# Side-chain choices for an antibody against a Holdemanella DUF6291 protein

The target was a DUF6291 domain-containing protein from Holdemanella.

Target sequence: MVDNSKPKTQKIGMVVYFDWIDTLDSLSDKQSSDLMKHILKYGKSLYEGTEIAPPSDPFVKLAFQTMKGQLDRDYQKWLNKCEQNKRNIMKRYNKDESNFDPLNP

Starting antibody Fv, with heavy and light chains each numbered sequentially: VH: EVQLQQSGAELVKPGASVKISCKASGYISSTDFMNWVKQSRGKSLEWIGYIGLGYGNANYNQRFKGKATLTVDKSSSTAYIQLNSLTSEDSAVYYCARSEPTGDSGFDYWGQGTSVTVSS VL: DIVMTQTTSSLSASLGDRVTISCRASQDVFKILNWYQQKPDGTVKLLLYYASNLASGVPSRFSGSGSGTDYSLTISNLEPEDIATYYCQQRSPGTTTFGGGTKLEIK

Folding the sequences together gives this model.
Amino acid sequence: MVDNSKPKTQKIGMVVYFDWIDTLDSLSDKQSSDLMKHILKYGKSLYEGTEIAPPSDPFVKLAFQTMKGQLDRDYQKWLNKCEQNKRNIMKRYNKDESNFDPLNP
Amino acid sequence: EVQLQQSGAELVKPGASVKISCKASGYISSTDFMNWVKQSRGKSLEWIGYIGLGYGNANYNQRFKGKATLTVDKSSSTAYIQLNSLTSEDSAVYYCARSEPTGDSGFDYWGQGTSVTVSS
Amino acid sequence: DIVMTQTTSSLSASLGDRVTISCRASQDVFKILNWYQQKPDGTVKLLLYYASNLASGVPSRFSGSGSGTDYSLTISNLEPEDIATYYCQQRSPGTTTFGGGTKLEIK
């Protein structure tokens, strides 16, 4: 299951939030398992740039919608950090970002 | 409101390349994809591929690998498709369309289409 | 590869009619089935997503139903602006396919 189209510094984990406890407590054991699996798969799909199927259970799907916004914001923060790191590396090599090759580790 | 504005019609010779732009305005999430869709005259819609608007990873319909190259310029909110080694089979209208990563949504915003005509 | 079939390529109806357009998938698409309207000038817009959800700004006379392999789009109280070609679409992760389209003409 190795996908070589991903960046070398591929993110291997994600933040989980205490606010999710109440939602998980309101679901059945099966639904909670399905929700947590979907959260992880969705998070992974963002950092891989790939599509994902929605949850089949309508309650899991609804619950996930309350969490999706935070996952999307976390991804944007990661993208912003990646852009800042790229600029910091370019400061070590030259002042003009147009000369930088981000694929040259 | 999201709007997708595509570049103008192209008349090109066989063997040439063409690059079509799709400029997004309004709110576009970094989690979204820009899809490209081909429609030959009198025919159905055919999906070419998508490119992620955040990281810029592209995914292609197998039938268009080698024909199409998808890129994005985040600074200008513009996605591009380049079509190579053009033949009359590539004459079509090409659309860009936005989607979310999860398949329970549709292509909710479409560009106006760009006509490409390949003739001698 | 999932093949999407709209067996009716063209149909005519009168203003005010109720029209149903069918779409069949070659395998279960789990309601990940969307409908698009393409006007004669080429403009395309999303009508329905996830089999039955109306897209923003779409009149309630449009509705969708189905599950598994069989889906339909219904237009009640047909209006002149409904002259268009209607496409179904399935979205599997990393791929999507469209039906052949159904052209609707008003008598």

All structures and outcomes here were computed, and none was checked by experiment.

## The heavy chain's second and third loops

The first mutant had asparagine in place of heavy Ser99, a CDR-H3 residue that only grazed target Glu51. It was a poorer predicted binder than the starting design, which remained the baseline. No reliable model of the complex emerged, so the cause was unclear.

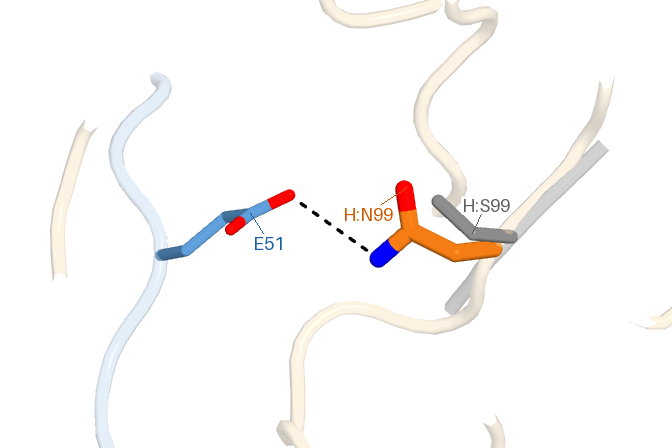
Asparagine (orange) in place of heavy Ser99 (gray), with target Glu51 in blue. Each close-up shows one of several predicted models, with close polar atoms joined by dashes; the text counts only contacts that most of the models share.

Asparagine also went in place of heavy Thr102, which lay at the edge of contact with target Tyr42, Ile52, Ala53 and Pro54. This replacement was predicted to destabilize the complex. The antibody could not be placed with confidence, leaving no new contacts to interpret.

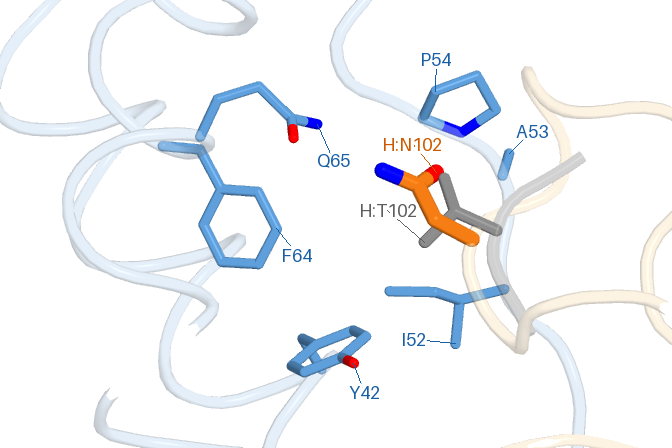
Asparagine in place of heavy Thr102, with target Tyr42, Ile52, Ala53 and Pro54.

In CDR-H2, tryptophan was tried in place of heavy Tyr50, which rested against target Glu51 and hydrogen-bonded to its backbone. The mutant was expected to be a weaker binder, and its position on the target was uncertain. Tryptophan is bulkier and lacks tyrosine's hydroxyl, so it may have been unable to reproduce that fit.

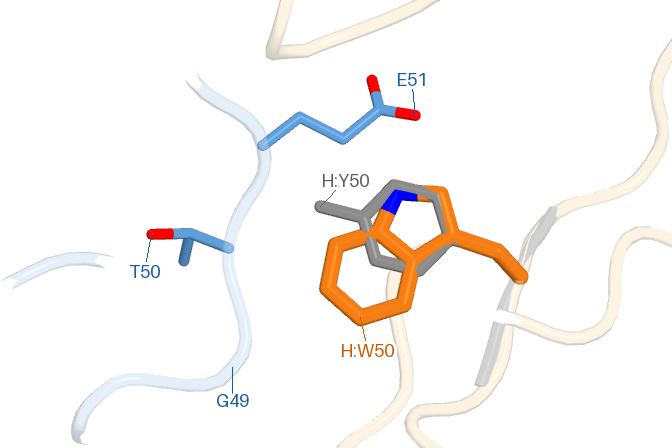
Tryptophan in place of heavy Tyr50, overlaid on the baseline pose, with target Gly49, Thr50 and Glu51.

Further along that loop came threonine in place of heavy Tyr55. The tyrosine lay against target Pro7, Trp78 and Leu79, and its backbone hydrogen-bonded to target Tyr75. The modelled interface improved, and this mutant became the baseline.

Threonine sat directly against target Tyr75. New hydrogen bonds ran from the backbone of heavy Ser30 to that tyrosine, and from heavy Asn59 to the backbone of target Gly49. The smaller side chain may have let the surrounding loops settle more comfortably onto the target.

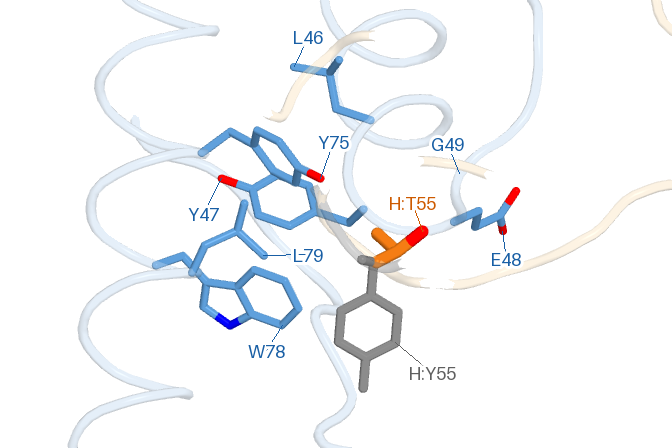
Threonine in place of heavy Tyr55, with target residues including Gly49, Tyr75, Trp78 and Leu79.

## Around target Lys61 and Pro54

The next mutant carried aspartate in place of light Tyr50, a CDR-L2 residue in marginal contact with target Lys61. The replacement was expected to hurt. Aspartate did form a salt bridge with the lysine, but heavy Asp104 lost its close packing against that same residue. The two acids may have competed for one partner, which would explain why an added salt bridge brought no net gain.

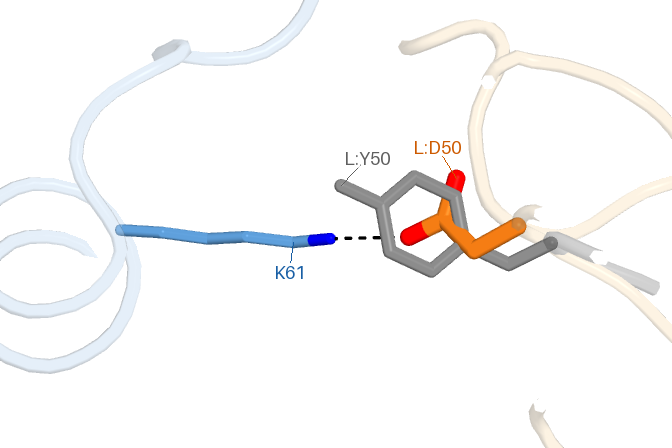
Aspartate in place of light Tyr50, with target Lys61.

Serine was then put in place of heavy Asp104 itself. This CDR-H3 aspartate touched target Pro54 and Lys61 and formed a salt bridge with the latter. The result was a far poorer predicted binder, with no dependable bound arrangement. Serine can make hydrogen bonds but carries no charge, so losing the pairing with the lysine was the likely cause.

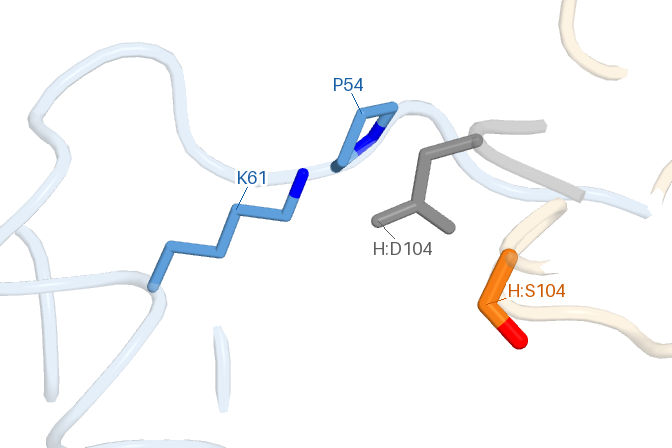
Serine in place of heavy Asp104, overlaid on the baseline pose, with target Pro54 and Lys61.

Another mutant had tryptophan in place of heavy Thr102, which in this baseline leaned on target Pro54. The modelled interface deteriorated.

The large ring hydrogen-bonded to target His38 and touched it along with Tyr42, Pro54, Pro55, Lys61, Phe64 and Gln65. However, the antibody shifted, and packing was lost between heavy Asp104 and target Lys61, light Ile32 and target Pro54, and light Pro93 and target Ile52. Taken with the asparagine result, this suggested that compact, branched threonine suited the site better than side chains that reached further.

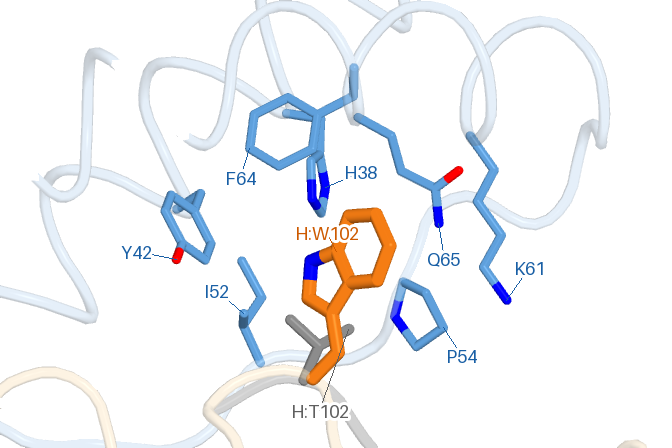
Tryptophan in place of heavy Thr102, with target His38, Tyr42, Ile52, Pro54, Lys61, Phe64 and Gln65.

## CDR-H1 and CDR-L3

In CDR-H1, asparagine went in place of heavy Phe33, whose ring lay along target Gly49, Thr50 and Glu51. This was predicted to destabilize the complex severely, and the mutant had no well-defined position on the target. A small polar amide probably could not stand in for the broad, flat surface that phenylalanine offered this target loop.

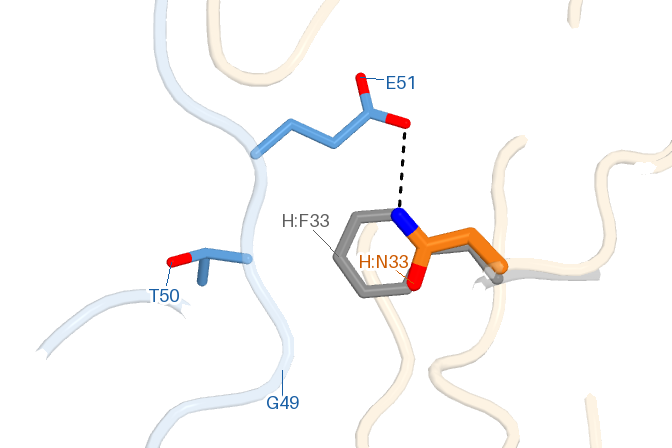
Asparagine in place of heavy Phe33, with target Gly49, Thr50 and Glu51.

Nearby, valine was tried in place of heavy Thr31, which nestled against the helical target residues Leu46, Asp72 and Tyr75. Predicted binding was essentially unchanged, and the baseline kept threonine. Valine touched the same residues. It has nearly threonine's shape, with a methyl instead of the hydroxyl, so shape seemed to matter more here than polarity.

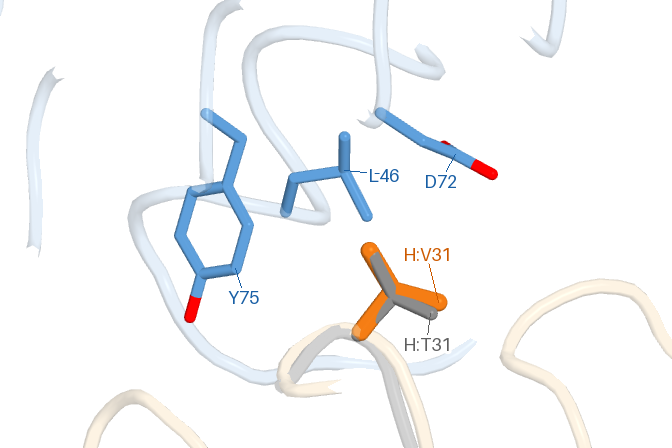
Valine in place of heavy Thr31, with target Leu46, Asp72 and Tyr75.

In CDR-L3, alanine took the place of light Ser92, which only brushed target Glu51. The replacement was expected neither to help nor to hurt, and it was not kept. Alanine stayed just as peripheral, although the backbone of heavy Thr55 gained a hydrogen bond to target Tyr75. The serine hydroxyl apparently contributed little.

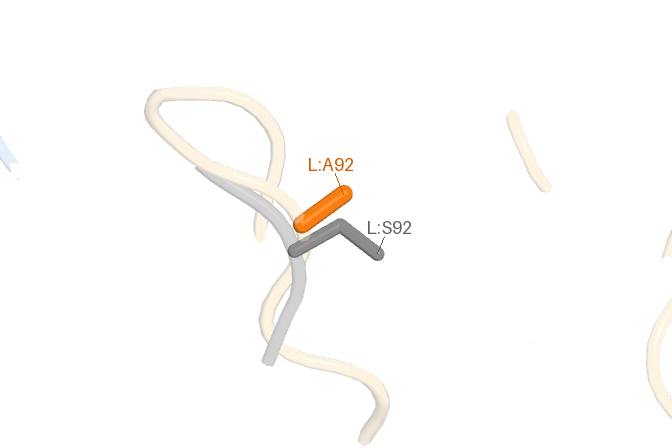
Alanine in place of light Ser92, with no target residue near enough to be drawn.

## The tip of CDR-H3 and nearby CDR-L1

Threonine was next in place of heavy Asp104, the residue that touched target Pro54 and paired its charge with target Lys61. This mutant was expected to be a much weaker binder. It gave no trustworthy model of the complex. Like serine, threonine offered a neutral hydroxyl where a carboxylate had been, which again pointed to the importance of the charge.

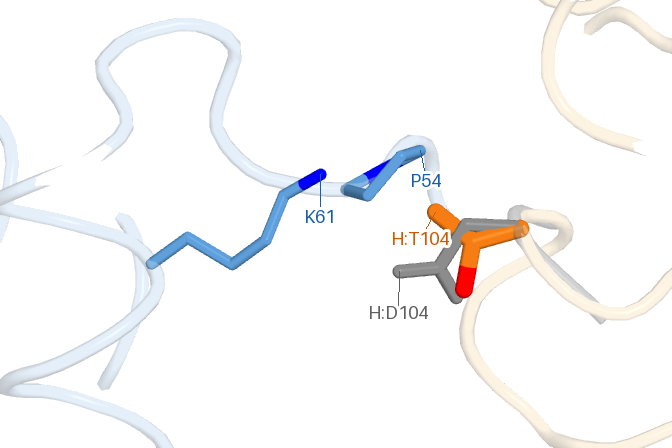
Threonine in place of heavy Asp104, with target Pro54 and Lys61.

One position earlier, leucine went in place of heavy Gly103, which met target Ile52 through a hydrogen bond between their backbones. The replacement was predicted to stabilize the complex, and it joined heavy Thr55 in the baseline.

Leucine preserved that bond and laid its side chain against target Glu51, Ile52 and Ala53. The backbone of heavy Thr55 also gained a hydrogen bond to target Tyr75. Packing was lost between heavy Tyr50 and target Thr50, heavy Asp104 and target Lys61, and light Ile32 and target Pro54, but covering the target loop with a nonpolar side chain apparently outweighed those losses.

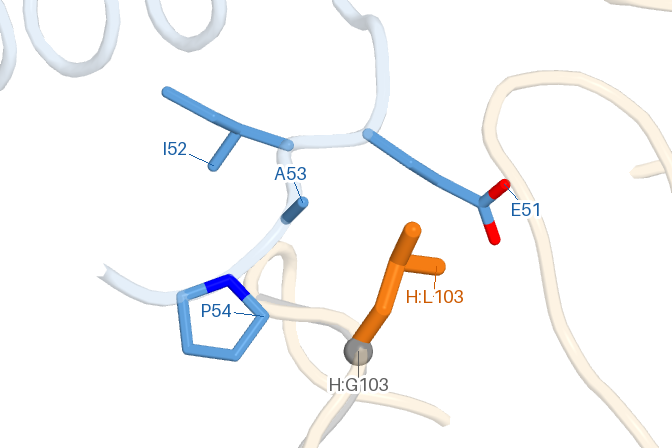
Leucine in place of heavy Gly103, with target Glu51, Ile52, Ala53 and Pro54.

On this baseline, glutamate was put in place of heavy Asp104, which still touched target Pro54 and held its salt bridge to target Lys61. The mutant was a poorer predicted binder. Glutamate kept both interactions, while heavy Thr55 lost contact with target Gly49. The penalty was milder than those for serine and threonine, suggesting that charge mattered most and that aspartate's shorter reach also fitted better.

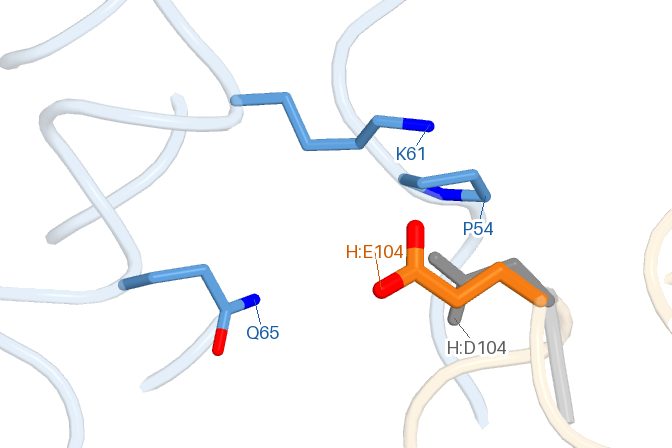
Glutamate in place of heavy Asp104, with target Pro54, Lys61 and Gln65.

In CDR-L1, leucine was tried in place of light Ile32, by now only just in reach of target Pro54. The modelled interface was about as good as before, so isoleucine stayed. Leucine made fuller contact with the proline, but the backbone hydrogen bond from heavy Thr55 to target Tyr75 disappeared. The two changes may have offset each other, or both may have been minor.

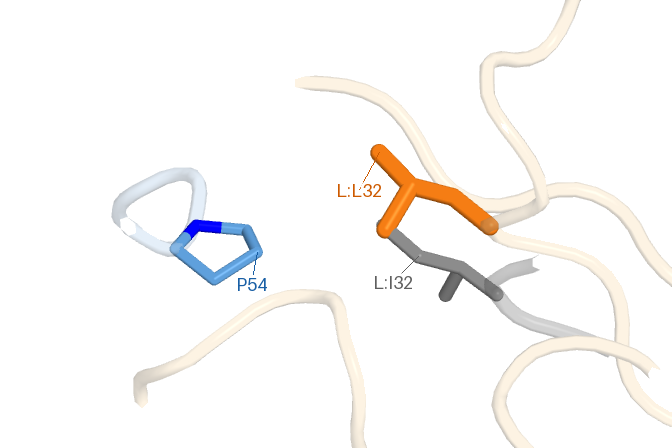
Leucine in place of light Ile32, with target Pro54.

## Along the target loop from Gly49 to Pro54

Back in CDR-H2, alanine went in place of heavy Gly52, which had no consistent contact with the target. This mutant was expected to be a stronger binder and became the baseline, with heavy Thr55 and Leu103 retained.

The added methyl group rested on target Gly49, and heavy Tyr50 gained a hydrogen bond to that glycine's backbone. In exchange, heavy Thr55 no longer touched the glycine, and heavy Ser30 lost its backbone hydrogen bond to target Tyr75. Alanine probably filled a small gap beside a target residue that had no side chain of its own.

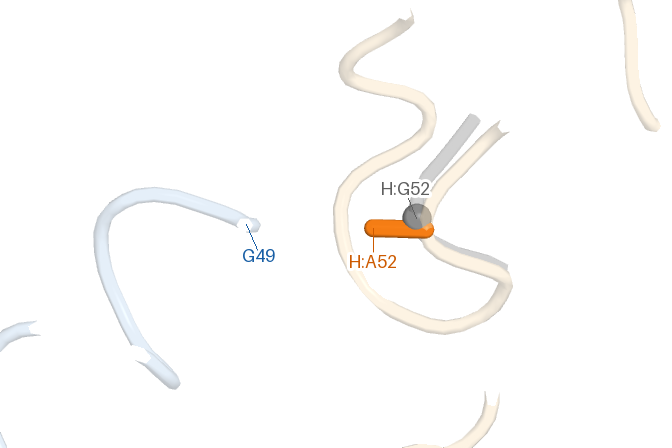
Alanine in place of heavy Gly52, with target Gly49.

The following mutant had methionine in place of light Arg91, the CDR-L3 residue that formed a salt bridge with target Glu51. The change was expected to hurt.

Methionine, long but uncharged, scarcely reached the glutamate. Heavy Tyr50 switched its hydrogen bond from the backbone of target Gly49 to that of Glu51, heavy Thr102 moved from target Tyr42 to Pro54, and heavy Leu103 lost contact with target Ala53. The missing charge pair was the simplest explanation.

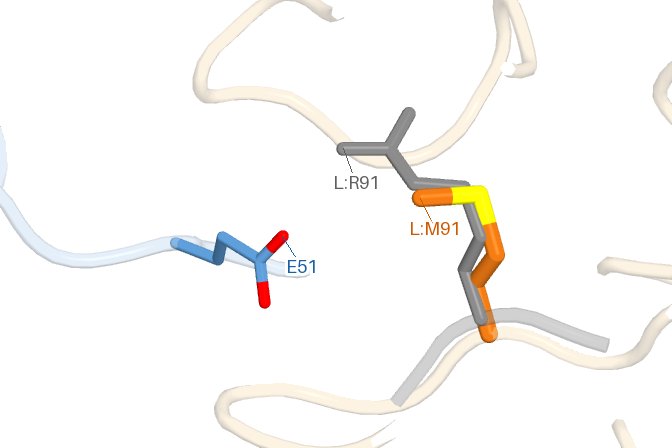
Methionine in place of light Arg91, with target Glu51.

Proline was then put in place of heavy Leu103, which covered target Glu51, Ile52 and Ala53 and shared a backbone hydrogen bond with Ile52. The modelled interface deteriorated sharply.

Proline touched target Ile52 and Pro54, but the backbone bond was gone. Heavy Tyr50 again switched from target Gly49 to Glu51, and heavy Thr102 left target Tyr42, while light Ile32 and Pro93 gained contact with target Pro54 and Glu51, respectively. Unlike glycine and leucine, proline has no backbone NH to donate, which probably broke the pairing between the two loops.

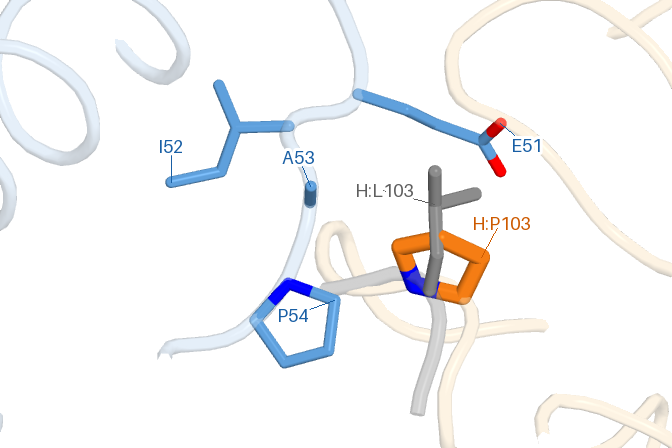
Proline in place of heavy Leu103, with target Glu51, Ile52, Ala53 and Pro54.

Asparagine was also tried in place of light Arg91, the salt-bridge partner of target Glu51. It made a far poorer predicted binder, whose placement on the target was unresolved. Asparagine lacks both arginine's charge and its length, which may explain why it cost more than methionine did.

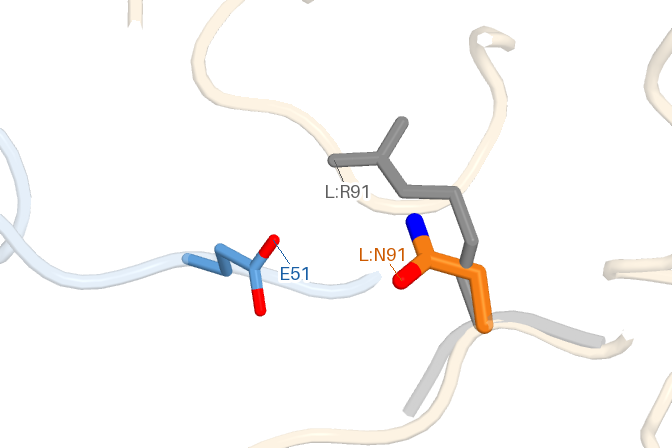
Asparagine in place of light Arg91, overlaid on the baseline pose, with target Glu51.

## The interface as a whole

The best design carried three heavy-chain replacements: alanine in place of Gly52, threonine in place of Tyr55 and leucine in place of Gly103. It was a far better predicted binder than the starting design, and its interface was modelled with confidence.

Final sequence: VH: EVQLQQSGAELVKPGASVKISCKASGYISSTDFMNWVKQSRGKSLEWIGYIALGTGNANYNQRFKGKATLTVDKSSSTAYIQLNSLTSEDSAVYYCARSEPTLDSGFDYWGQGTSVTVSS VL: DIVMTQTTSSLSASLGDRVTISCRASQDVFKILNWYQQKPDGTVKLLLYYASNLASGVPSRFSGSGSGTDYSLTISNLEPEDIATYYCQQRSPGTTTFGGGTKLEIK

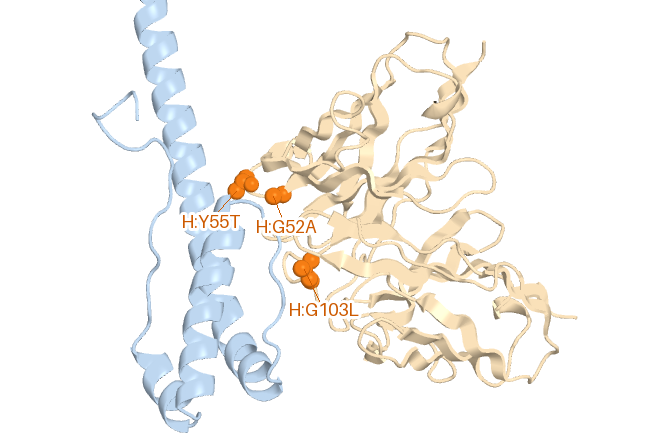
The whole final complex, with the target in pale blue, the antibody in pale orange and the side chains that differ from the start as orange spheres.

The predictions favored a binder that closely followed the target loop from Gly49 to Pro54. Heavy Pro101 and Leu103 paired with the backbone of target Ile52, with leucine adding nonpolar cover. The rings of heavy Phe33 and Tyr50 lay against the same loop, and the methyl of heavy Ala52 met target Gly49. Against the helical surface around target Tyr75, compact branched residues did well: threonine at heavy 55, and either threonine or valine at heavy 31.

They also favored matched charges, with aspartate at heavy 104 for target Lys61 and arginine at light 91 for target Glu51. The heaviest predicted penalties came from short neutral residues at those positions, asparagine at heavy 33 and proline at heavy 103. Also disfavored were glutamate at heavy 104, methionine at light 91, aspartate at light 50, tryptophan at heavy 50 or 102, and asparagine at heavy 99 or 102. The added contacts that were expected to help were those that left the backbone pairing and the salt bridges intact.